Student: The target is a DUF2237 domain-containing protein from Planctomycetaceae bacterium TMED10: MAEQKNVLGGPLQVCCTSPMAGYYRDGSCRVAAGMEARNTLCAEVTEDFLEFTRLRGNDLITPNAELDFPGLKPGDRYCLCPRNWNEAFKAGVAPPVVLEATHLDTLESIDLDDLQAHAIDGKANIQ

The starting design is a nanobody: QVQLQESGGGLVQAGGSLRLSCAVSGSISSINVMDWYRQAPGKQRELVASLNEGDITFYADSVKGRFTITRDNAKNTVYLQMNSLKPEDTAVYYCHARRIIGPFDYITDEYWGQGTQVTVSS

Predicted structure:
């Protein structure tokens, strides 16, 4: 597959493999060629975020076997839709962002400064 | 196709109370979330309170314990009870409705009212 870039201009890093994240289900928040960018923002979800976004109609807690989606728990990393993250940001409950695993196309929707203010270390958490 | 009309704003002294109303009309089937937002001069619009179809609520930290969102389905009306008002609550308050069209892709319709001014004097 072609190399895709993160919001820092470097190679897009793996977001999470448990659950397997991303459009291609390879752990990376990749964008498919010719498709609208969707779940491009890698975040470490929190309880407050999960409850908030579920209330708003974005249920990331409930397992969905048809989509091979086991549901998320606080501390999981996952590829989110930038719109859902931004809504949580404006409500004061945005989860931390892993910049190195967040696709460059996220900047079409969200200012880099806002992402950086919520940034966490993208490396060490392969646990 | 969905219309929202706010009422109940006005001038009140600090420590006072107001109740805002949002009358919902038009194609109101399938509205999943009702919200109150506010915007003070020079600030971004912020979510104040949210109520979904399952009666689950959210409140911004700045209003918890003072504000209560409720609804009356018979009147198609959503309320914001605002108690113990402070000068920092001064803002235009907007009613907002959300319909979930595509849950997998999180596709939504969003509807906004015109806003009602709340001014809290010291």
């Amino acid at each position: 597959m072609a190399e895709q870039k993160n919001v820092l201009g470097g190679p897009l890093q793996v977001c999470c493999t448990s659950p397997m994240a991303g459009y291609y289900r390879d752990g990376s928040c990749r964008v498919a060629a010719g498709m609208e960018a969707r779940n491009t923002l890698c975040a470490e979800v929190t309880e407050d975020f999960l409850e908030f976004t579920r209330l708003r109609g974005n249920d990331l807690i409930t397992p969905n076997a048809e989509l091979d989606f086991p549901g998320l728990k606080p501390g999981d990393r996952y590829c989110l839709c930038p719109r859902n993250w931004n809504e949580a940001f404006k409500a004061g409950v945005a989860p931390p962002v892993v910049l190195e695993a967040t696709h460059l196309d996220t900047l079409e929707s969200i200012d880099l400064d806002d992402l950086q203010a919520h940034a966490i270390d993208g490396k060490a958490n392969i646990q | 196709q969905v219309q929202l009309q706010e009422s109940g704003g006005g001038l009140v002294q600090a420590g006072g109370s107001l109740r805002l109303s949002c009358a919902v009309s038009g194609s109101i089937s399938s509205i999943n979330v009702m919200d109150w937002y506010r915007q003070a001069p020079g600030k971004q619009r912020e979510l104040v309170a949210s109520l979904n179809e399952g009666d689950i609520t959210f409140y911004a930290d700045s209003v918890k314990g003072r504000f209560t969102i409720t609804r009356d389905n018979a009147k198609n009306t959503v309320y914001l009870q605002m108690n113990s008002l402070k000068p920092e609550d001064t803002a235009v308050y907007y009613c907002h409705a959300r319909r979930i069209i595509g849950p997998f892709d999180y596709i939504t319709d969003e509807y906004w009212g015109q806003g009602t001014q709340v001014t809290v004097s010291s």

How does it sit on the target?

Tutor: All structures and changes in binding here are predictions, not measurements. Residues are numbered sequentially along each chain, not by an antibody scheme.

The nanobody surrounds the target's helical Arg56: binder Asp35 makes a salt bridge to it, Ser50 a hydrogen bond, and Val33 rests against it. Binder Leu47 and Phe58 cover a nonpolar patch of target Phe52, Ala91 and Val93, while CDR3 reaches target Arg38, Leu67, Arg83 and Glu87.

Student: What happens in the first step, with Asp35Tyr and Tyr106Asn in the binder?

Tutor: The variant is far less likely to bind, by the model, so the start remains our baseline. Asp35 in CDR1 pairs with target Arg56, and Tyr106 in CDR3 hydrogen-bonds to that arginine's backbone. The variant has no reliable placement, so its contacts are unknown. Losing the charge pair could matter, but two things change together.

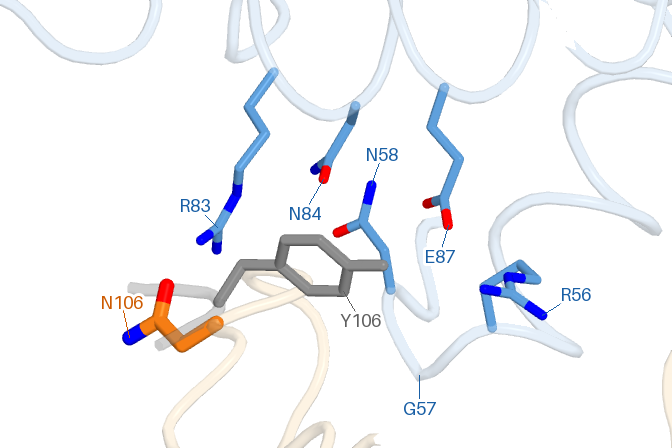
Tyr106Asn is overlaid on the earlier pose near target Arg56 and Arg83, with the old side chain gray, the new one orange and the target's residues blue. The close-ups each come from a single predicted structure, whose polar contacts are dashed; the text goes by what most predictions agree on, which may be fewer bonds.

Student: And Asp35Met with Tyr106Leu?

Tutor: This is expected to be a much weaker binder too, again with an uncertain pose. Methionine cannot form the salt bridge to target Arg56, and leucine lacks tyrosine's hydroxyl. Neither step separates the two positions.

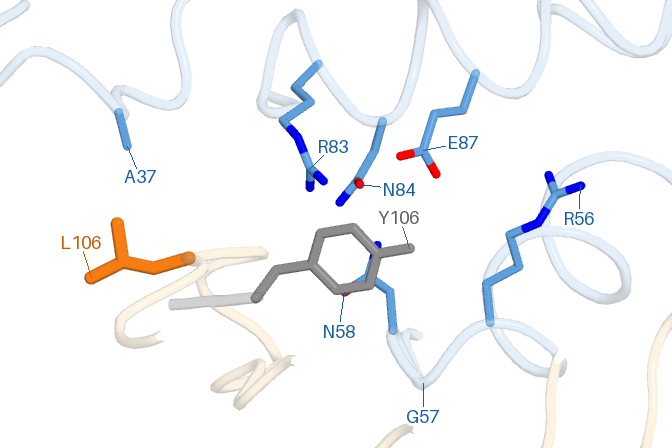
Tyr106Leu is shown with target Arg56, Gly57, Asn58 and Arg83.

Student: What about Asn52Trp and Arg98Gln?

Tutor: By the model, binding becomes far less likely. In the baseline, Asn52 of CDR2 touches target Leu55, and Arg98 of CDR3 pairs with target Glu87 while lying near the like-charged Arg56. No dependable pose emerges, so the added bulk and the removed charge are both only suspects.

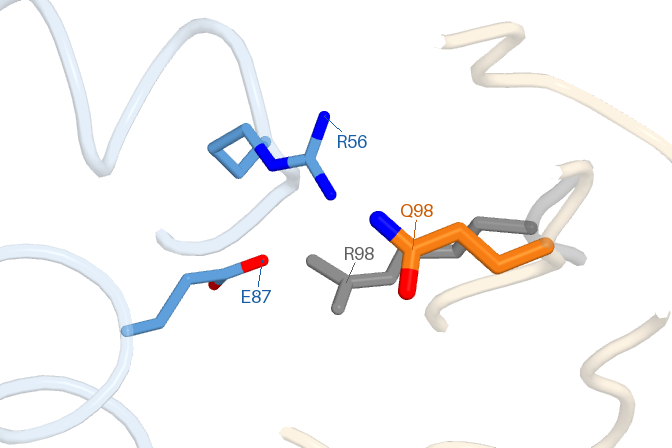
Arg98Gln is overlaid on the earlier pose beside target Arg56 and Glu87.

Student: What does Ile56Phe do alone?

Tutor: It is expected to give a stronger binder, and becomes the baseline. Both side chains at this CDR2 position lie against target Leu55, while binder Leu47 loses touch with target Ala91. The ring may fit the leucine better, but the contacts don't explain the gain.

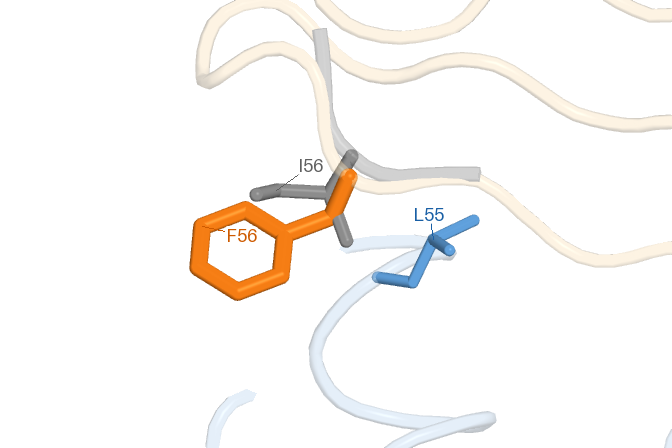
Ile56Phe is shown next to target Leu55.

Student: How about Glu53Lys with Phe56Thr?

Tutor: The pair is more likely to bind, by the model, and both mutations carry forward. Threonine still meets target Leu55, so that contact needs no ring. Binder position 53, also in CDR2, has no lasting target contact before or after. The source of the gain is unclear.

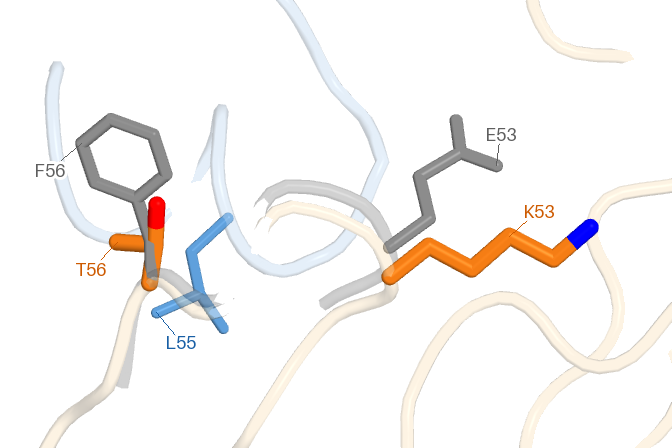
Phe56Thr and Glu53Lys appear with target Leu55.

Student: What follows from Arg98Met and Thr108Val?

Tutor: A stronger binder is expected, and this becomes the baseline. Arg98 pairs with target Glu87 but sits near two positive target residues, Arg56 and Arg83. Methionine gives up that salt bridge and lies along Arg56. Also in CDR3, Val108 replaces a hydrogen bond to target Arg83 with packing.

Elsewhere, the binder's framework Leu47 regains target Ala91 and forms a backbone hydrogen bond with target Lys90. Binder Asn52 gains one to the backbone of target Leu55, while binder Tyr37 loses one to target Arg56. Relief of repulsion is a plausible cause, though neither mutation is isolated.

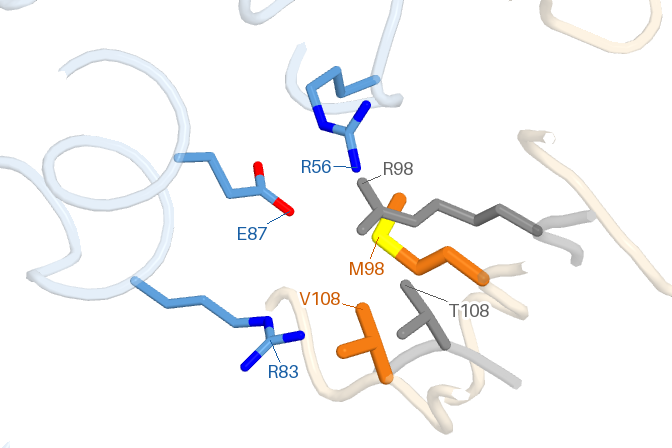
Arg98Met and Thr108Val are shown among target Arg56, Arg83 and Glu87.

Student: And Thr56Ser with Met98His?

Tutor: That design is less likely to bind, by the model, so the baseline stays. Serine still touches target Leu55, and histidine even adds a hydrogen bond to target Arg56. However, binder Tyr106 loses its bond to that arginine's backbone and its packing against target Gly57 and Arg83. A new hydrogen bond need not improve the whole interface.

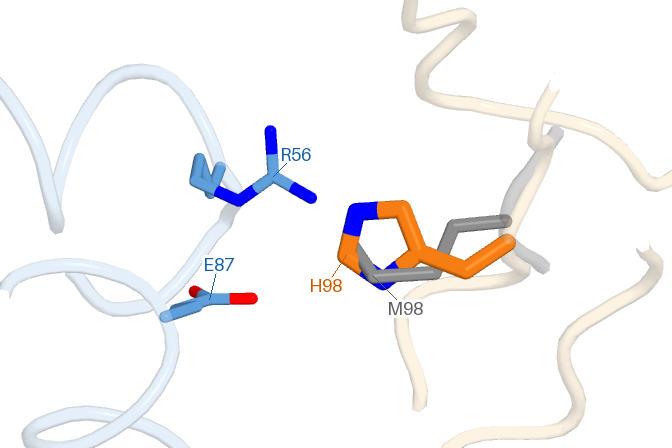
Met98His is shown with target Arg56 and Glu87.

Student: What do Met98Glu and Glu110Trp do?

Tutor: They are expected to make a far weaker binder. Glu98 forms salt bridges with target Arg56 and Arg83, but approaches the negative Glu87. Farther along CDR3, Trp110 merely leans on target Arg83, where glutamate makes a salt bridge. Repulsion, that lost pairing or both may outweigh the new bridges.

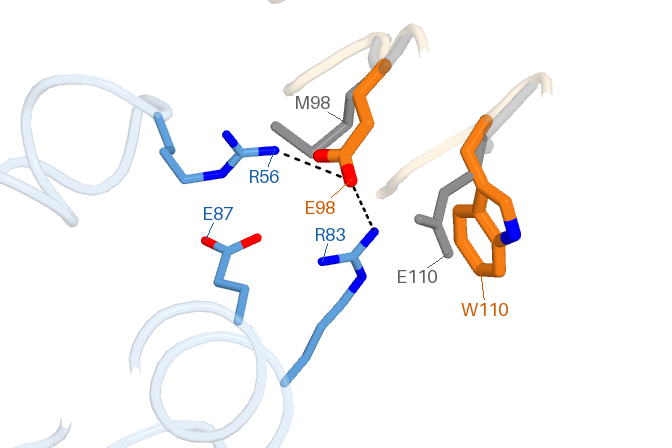
Met98Glu and Glu110Trp appear beside target Arg56, Arg83 and Glu87.

Student: How does Tyr106Lys with Glu110Asp compare?

Tutor: It is about as likely to bind as the baseline, by the model, and is not kept. Asp110 preserves the salt bridge to target Arg83. Tyr106 spreads across target Arg56, Gly57, Asn58, Arg83, Asn84 and Glu87, whereas lysine only hydrogen-bonds to the Gly57 backbone. The tyrosine may contribute less than its footprint suggests.

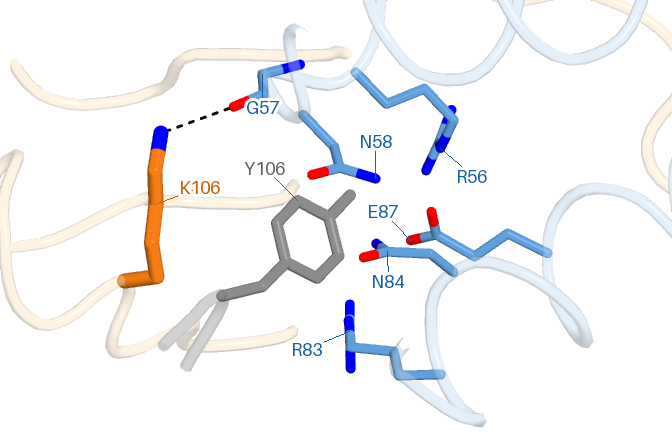
Tyr106Lys is shown with target Arg56, Gly57, Arg83 and Glu87.

Student: And Tyr106Gln by itself?

Tutor: Expected binding strength is essentially unchanged, and the baseline stands. Glutamine trades the tyrosine's contacts for a hydrogen bond from its own backbone to target Arg83. The salt bridges from binder Asp105 to target Arg38 and binder Glu110 to target Arg83 also disappear, so neither seems indispensable. This tolerance points toward Asp35 as the likelier cause in the first two steps.

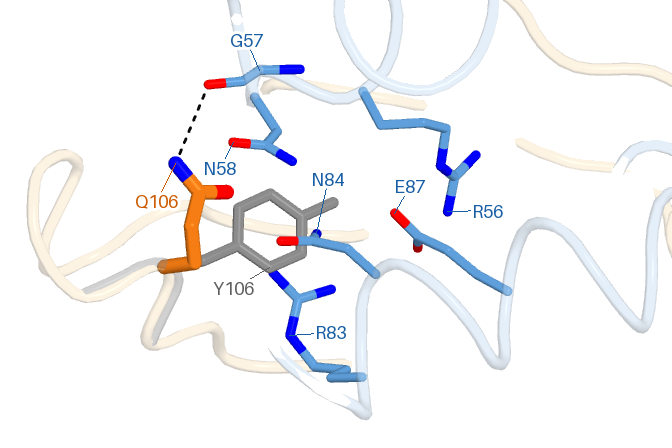
Tyr106Gln appears with target Arg56, Arg83, Asn84 and Glu87.

Student: What happens with Asn52Tyr?

Tutor: The model makes it far less likely to bind. Asparagine nestles against target Leu55 and hydrogen-bonds to its backbone, while the tyrosine variant cannot be placed with confidence. This lone mutation suggests a tight site suited to a small polar residue, which also fits the step containing Asn52Trp.

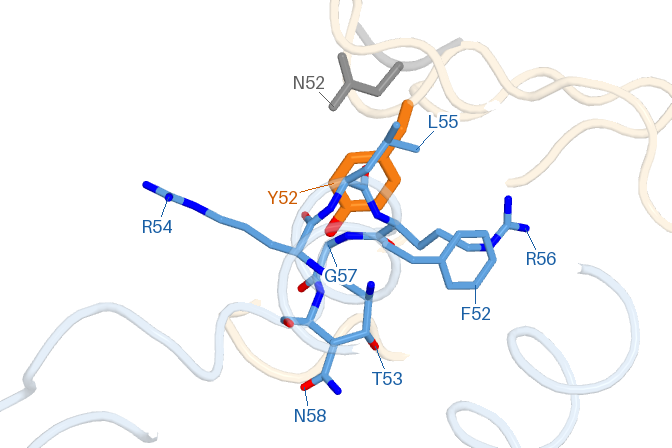
Asn52Tyr is overlaid on the earlier pose near target Arg54, Leu55 and Arg56.

Student: What about Asp105Trp and Tyr106Trp?

Tutor: A weaker binder is expected. Asp105 packs and pairs with target Arg38, but Trp105 finds no stable partner. Trp106 touches target Cys81 in place of the tyrosine's neighbours. Since similar contacts vanish harmlessly with Tyr106Gln, the trouble may be fitting bulky rings into this loop.

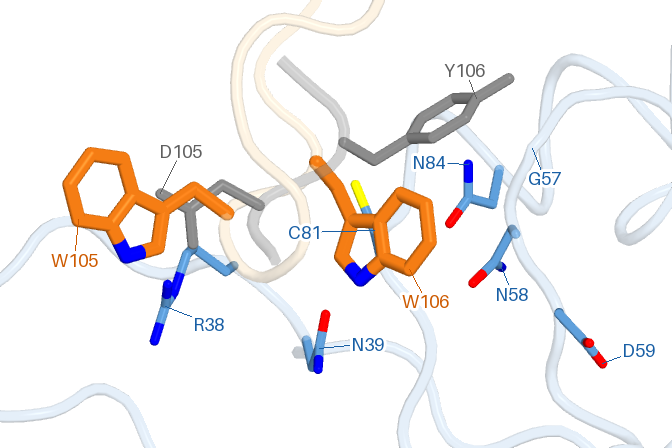
Tyr106Trp and Asp105Trp are shown with target Arg38, Asn58, Cys81 and Asn84.

Student: And Val33Tyr with Phe104Ala?

Tutor: Binding is much less likely, by the model. Val33 in CDR1 borders target Arg56, and Phe104 in CDR3 covers target Leu67. Tyrosine might crowd the arginine and alanine might leave the leucine bare, but no trustworthy pose is available to judge.

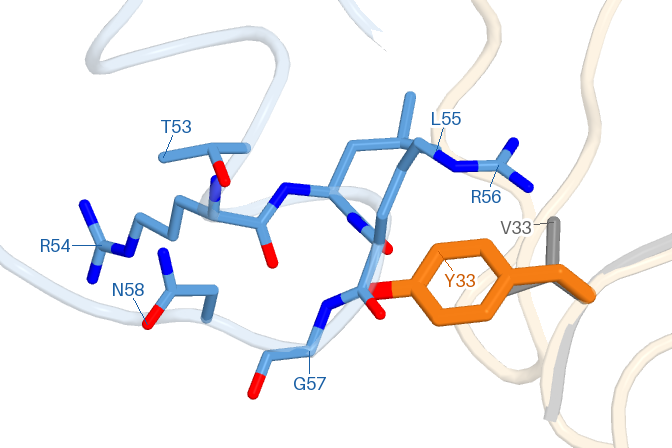
Val33Tyr is overlaid on the earlier pose beside target Leu55, Arg56 and Gly57.

Student: How do Asn52Arg and Phe58Arg fare?

Tutor: The result is expected to be a far weaker binder, and its pose is unresolved. These CDR2 mutations remove the asparagine bonded to target Leu55 and the ring covering target Phe52, Ala91 and Val93. Long, charged side chains plausibly suit neither site.

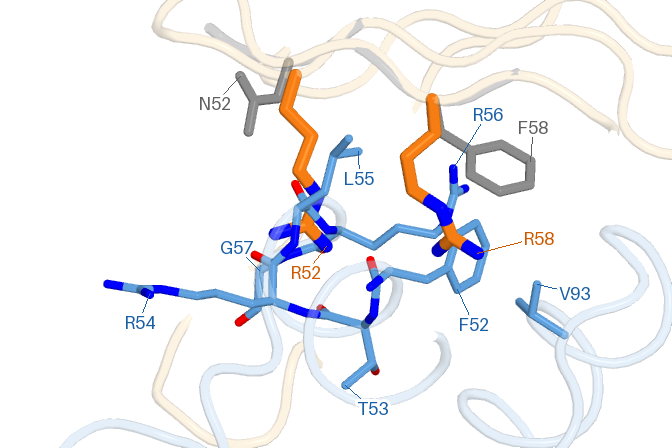
Phe58Arg and Asn52Arg are overlaid on the earlier pose near target Phe52, Leu55 and Val93.

Student: And Phe58Pro with Tyr106Leu?

Tutor: By the model, this variant is far less likely to bind. It removes the ring on the nonpolar patch and the one beside target Arg83, and settles into no clear pose. Because position 106 tolerates some substitutions, suspicion falls on proline, which offers less surface and may distort the backbone, though it is not tested alone.

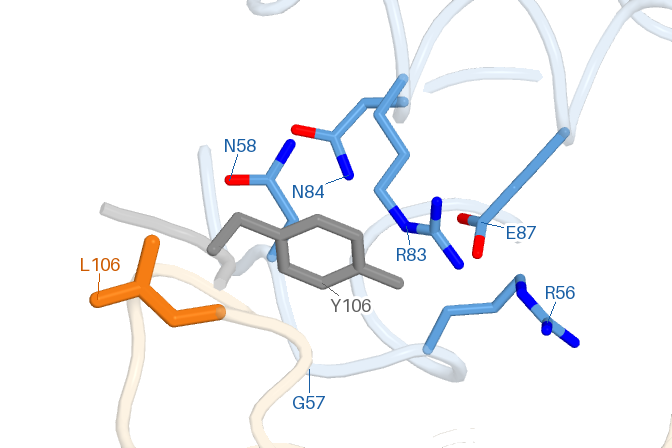
Tyr106Leu is overlaid on the earlier pose with target Arg56, Arg83 and Glu87.

Student: Which design is best overall?

Tutor: The baseline from the sixth step, carrying Glu53Lys, Ile56Thr, Arg98Met and Thr108Val. It is expected to be a far stronger binder than the start, and its interface is confidently predicted. Its sequence is: QVQLQESGGGLVQAGGSLRLSCAVSGSISSINVMDWYRQAPGKQRELVASLNKGDTTFYADSVKGRFTITRDNAKNTVYLQMNSLKPEDTAVYYCHAMRIIGPFDYIVDEYWGQGTQVTVSS

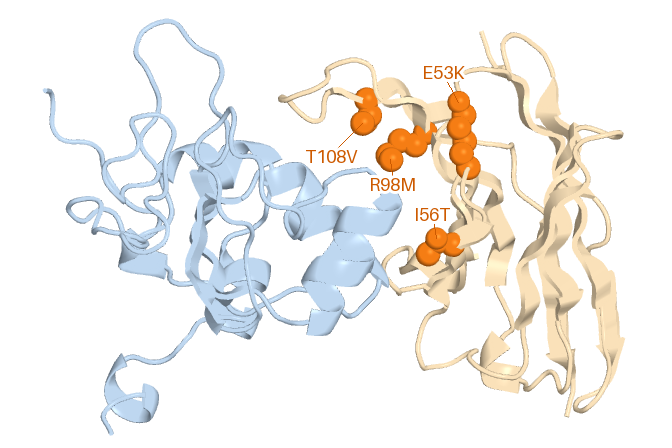
The whole final complex shows the target in pale blue and the binder in pale orange, with side chains that differ from the start as orange spheres.

Student: So what does this target want from a binder?

Tutor: The predictions favor enclosing target Arg56 with the binder's acidic Asp35, hydrogen-bonding Ser50, compact Val33 and neutral, flexible Met98. They favor small, polar Asn52 at target Leu55, and hydrophobic Leu47 and Phe58 over the patch around target Phe52. Binder Val108 and Glu110 suit target Arg83, while position 106 accepts glutamine or lysine despite the tyrosine's many contacts.

They argue most directly against bulk at binder position 52. On the less certain evidence of paired mutations, they also disfavor losing the acid at 35 or the ring at 58, placing a charge at 98, and adding large aromatics at 33, 105 or 110.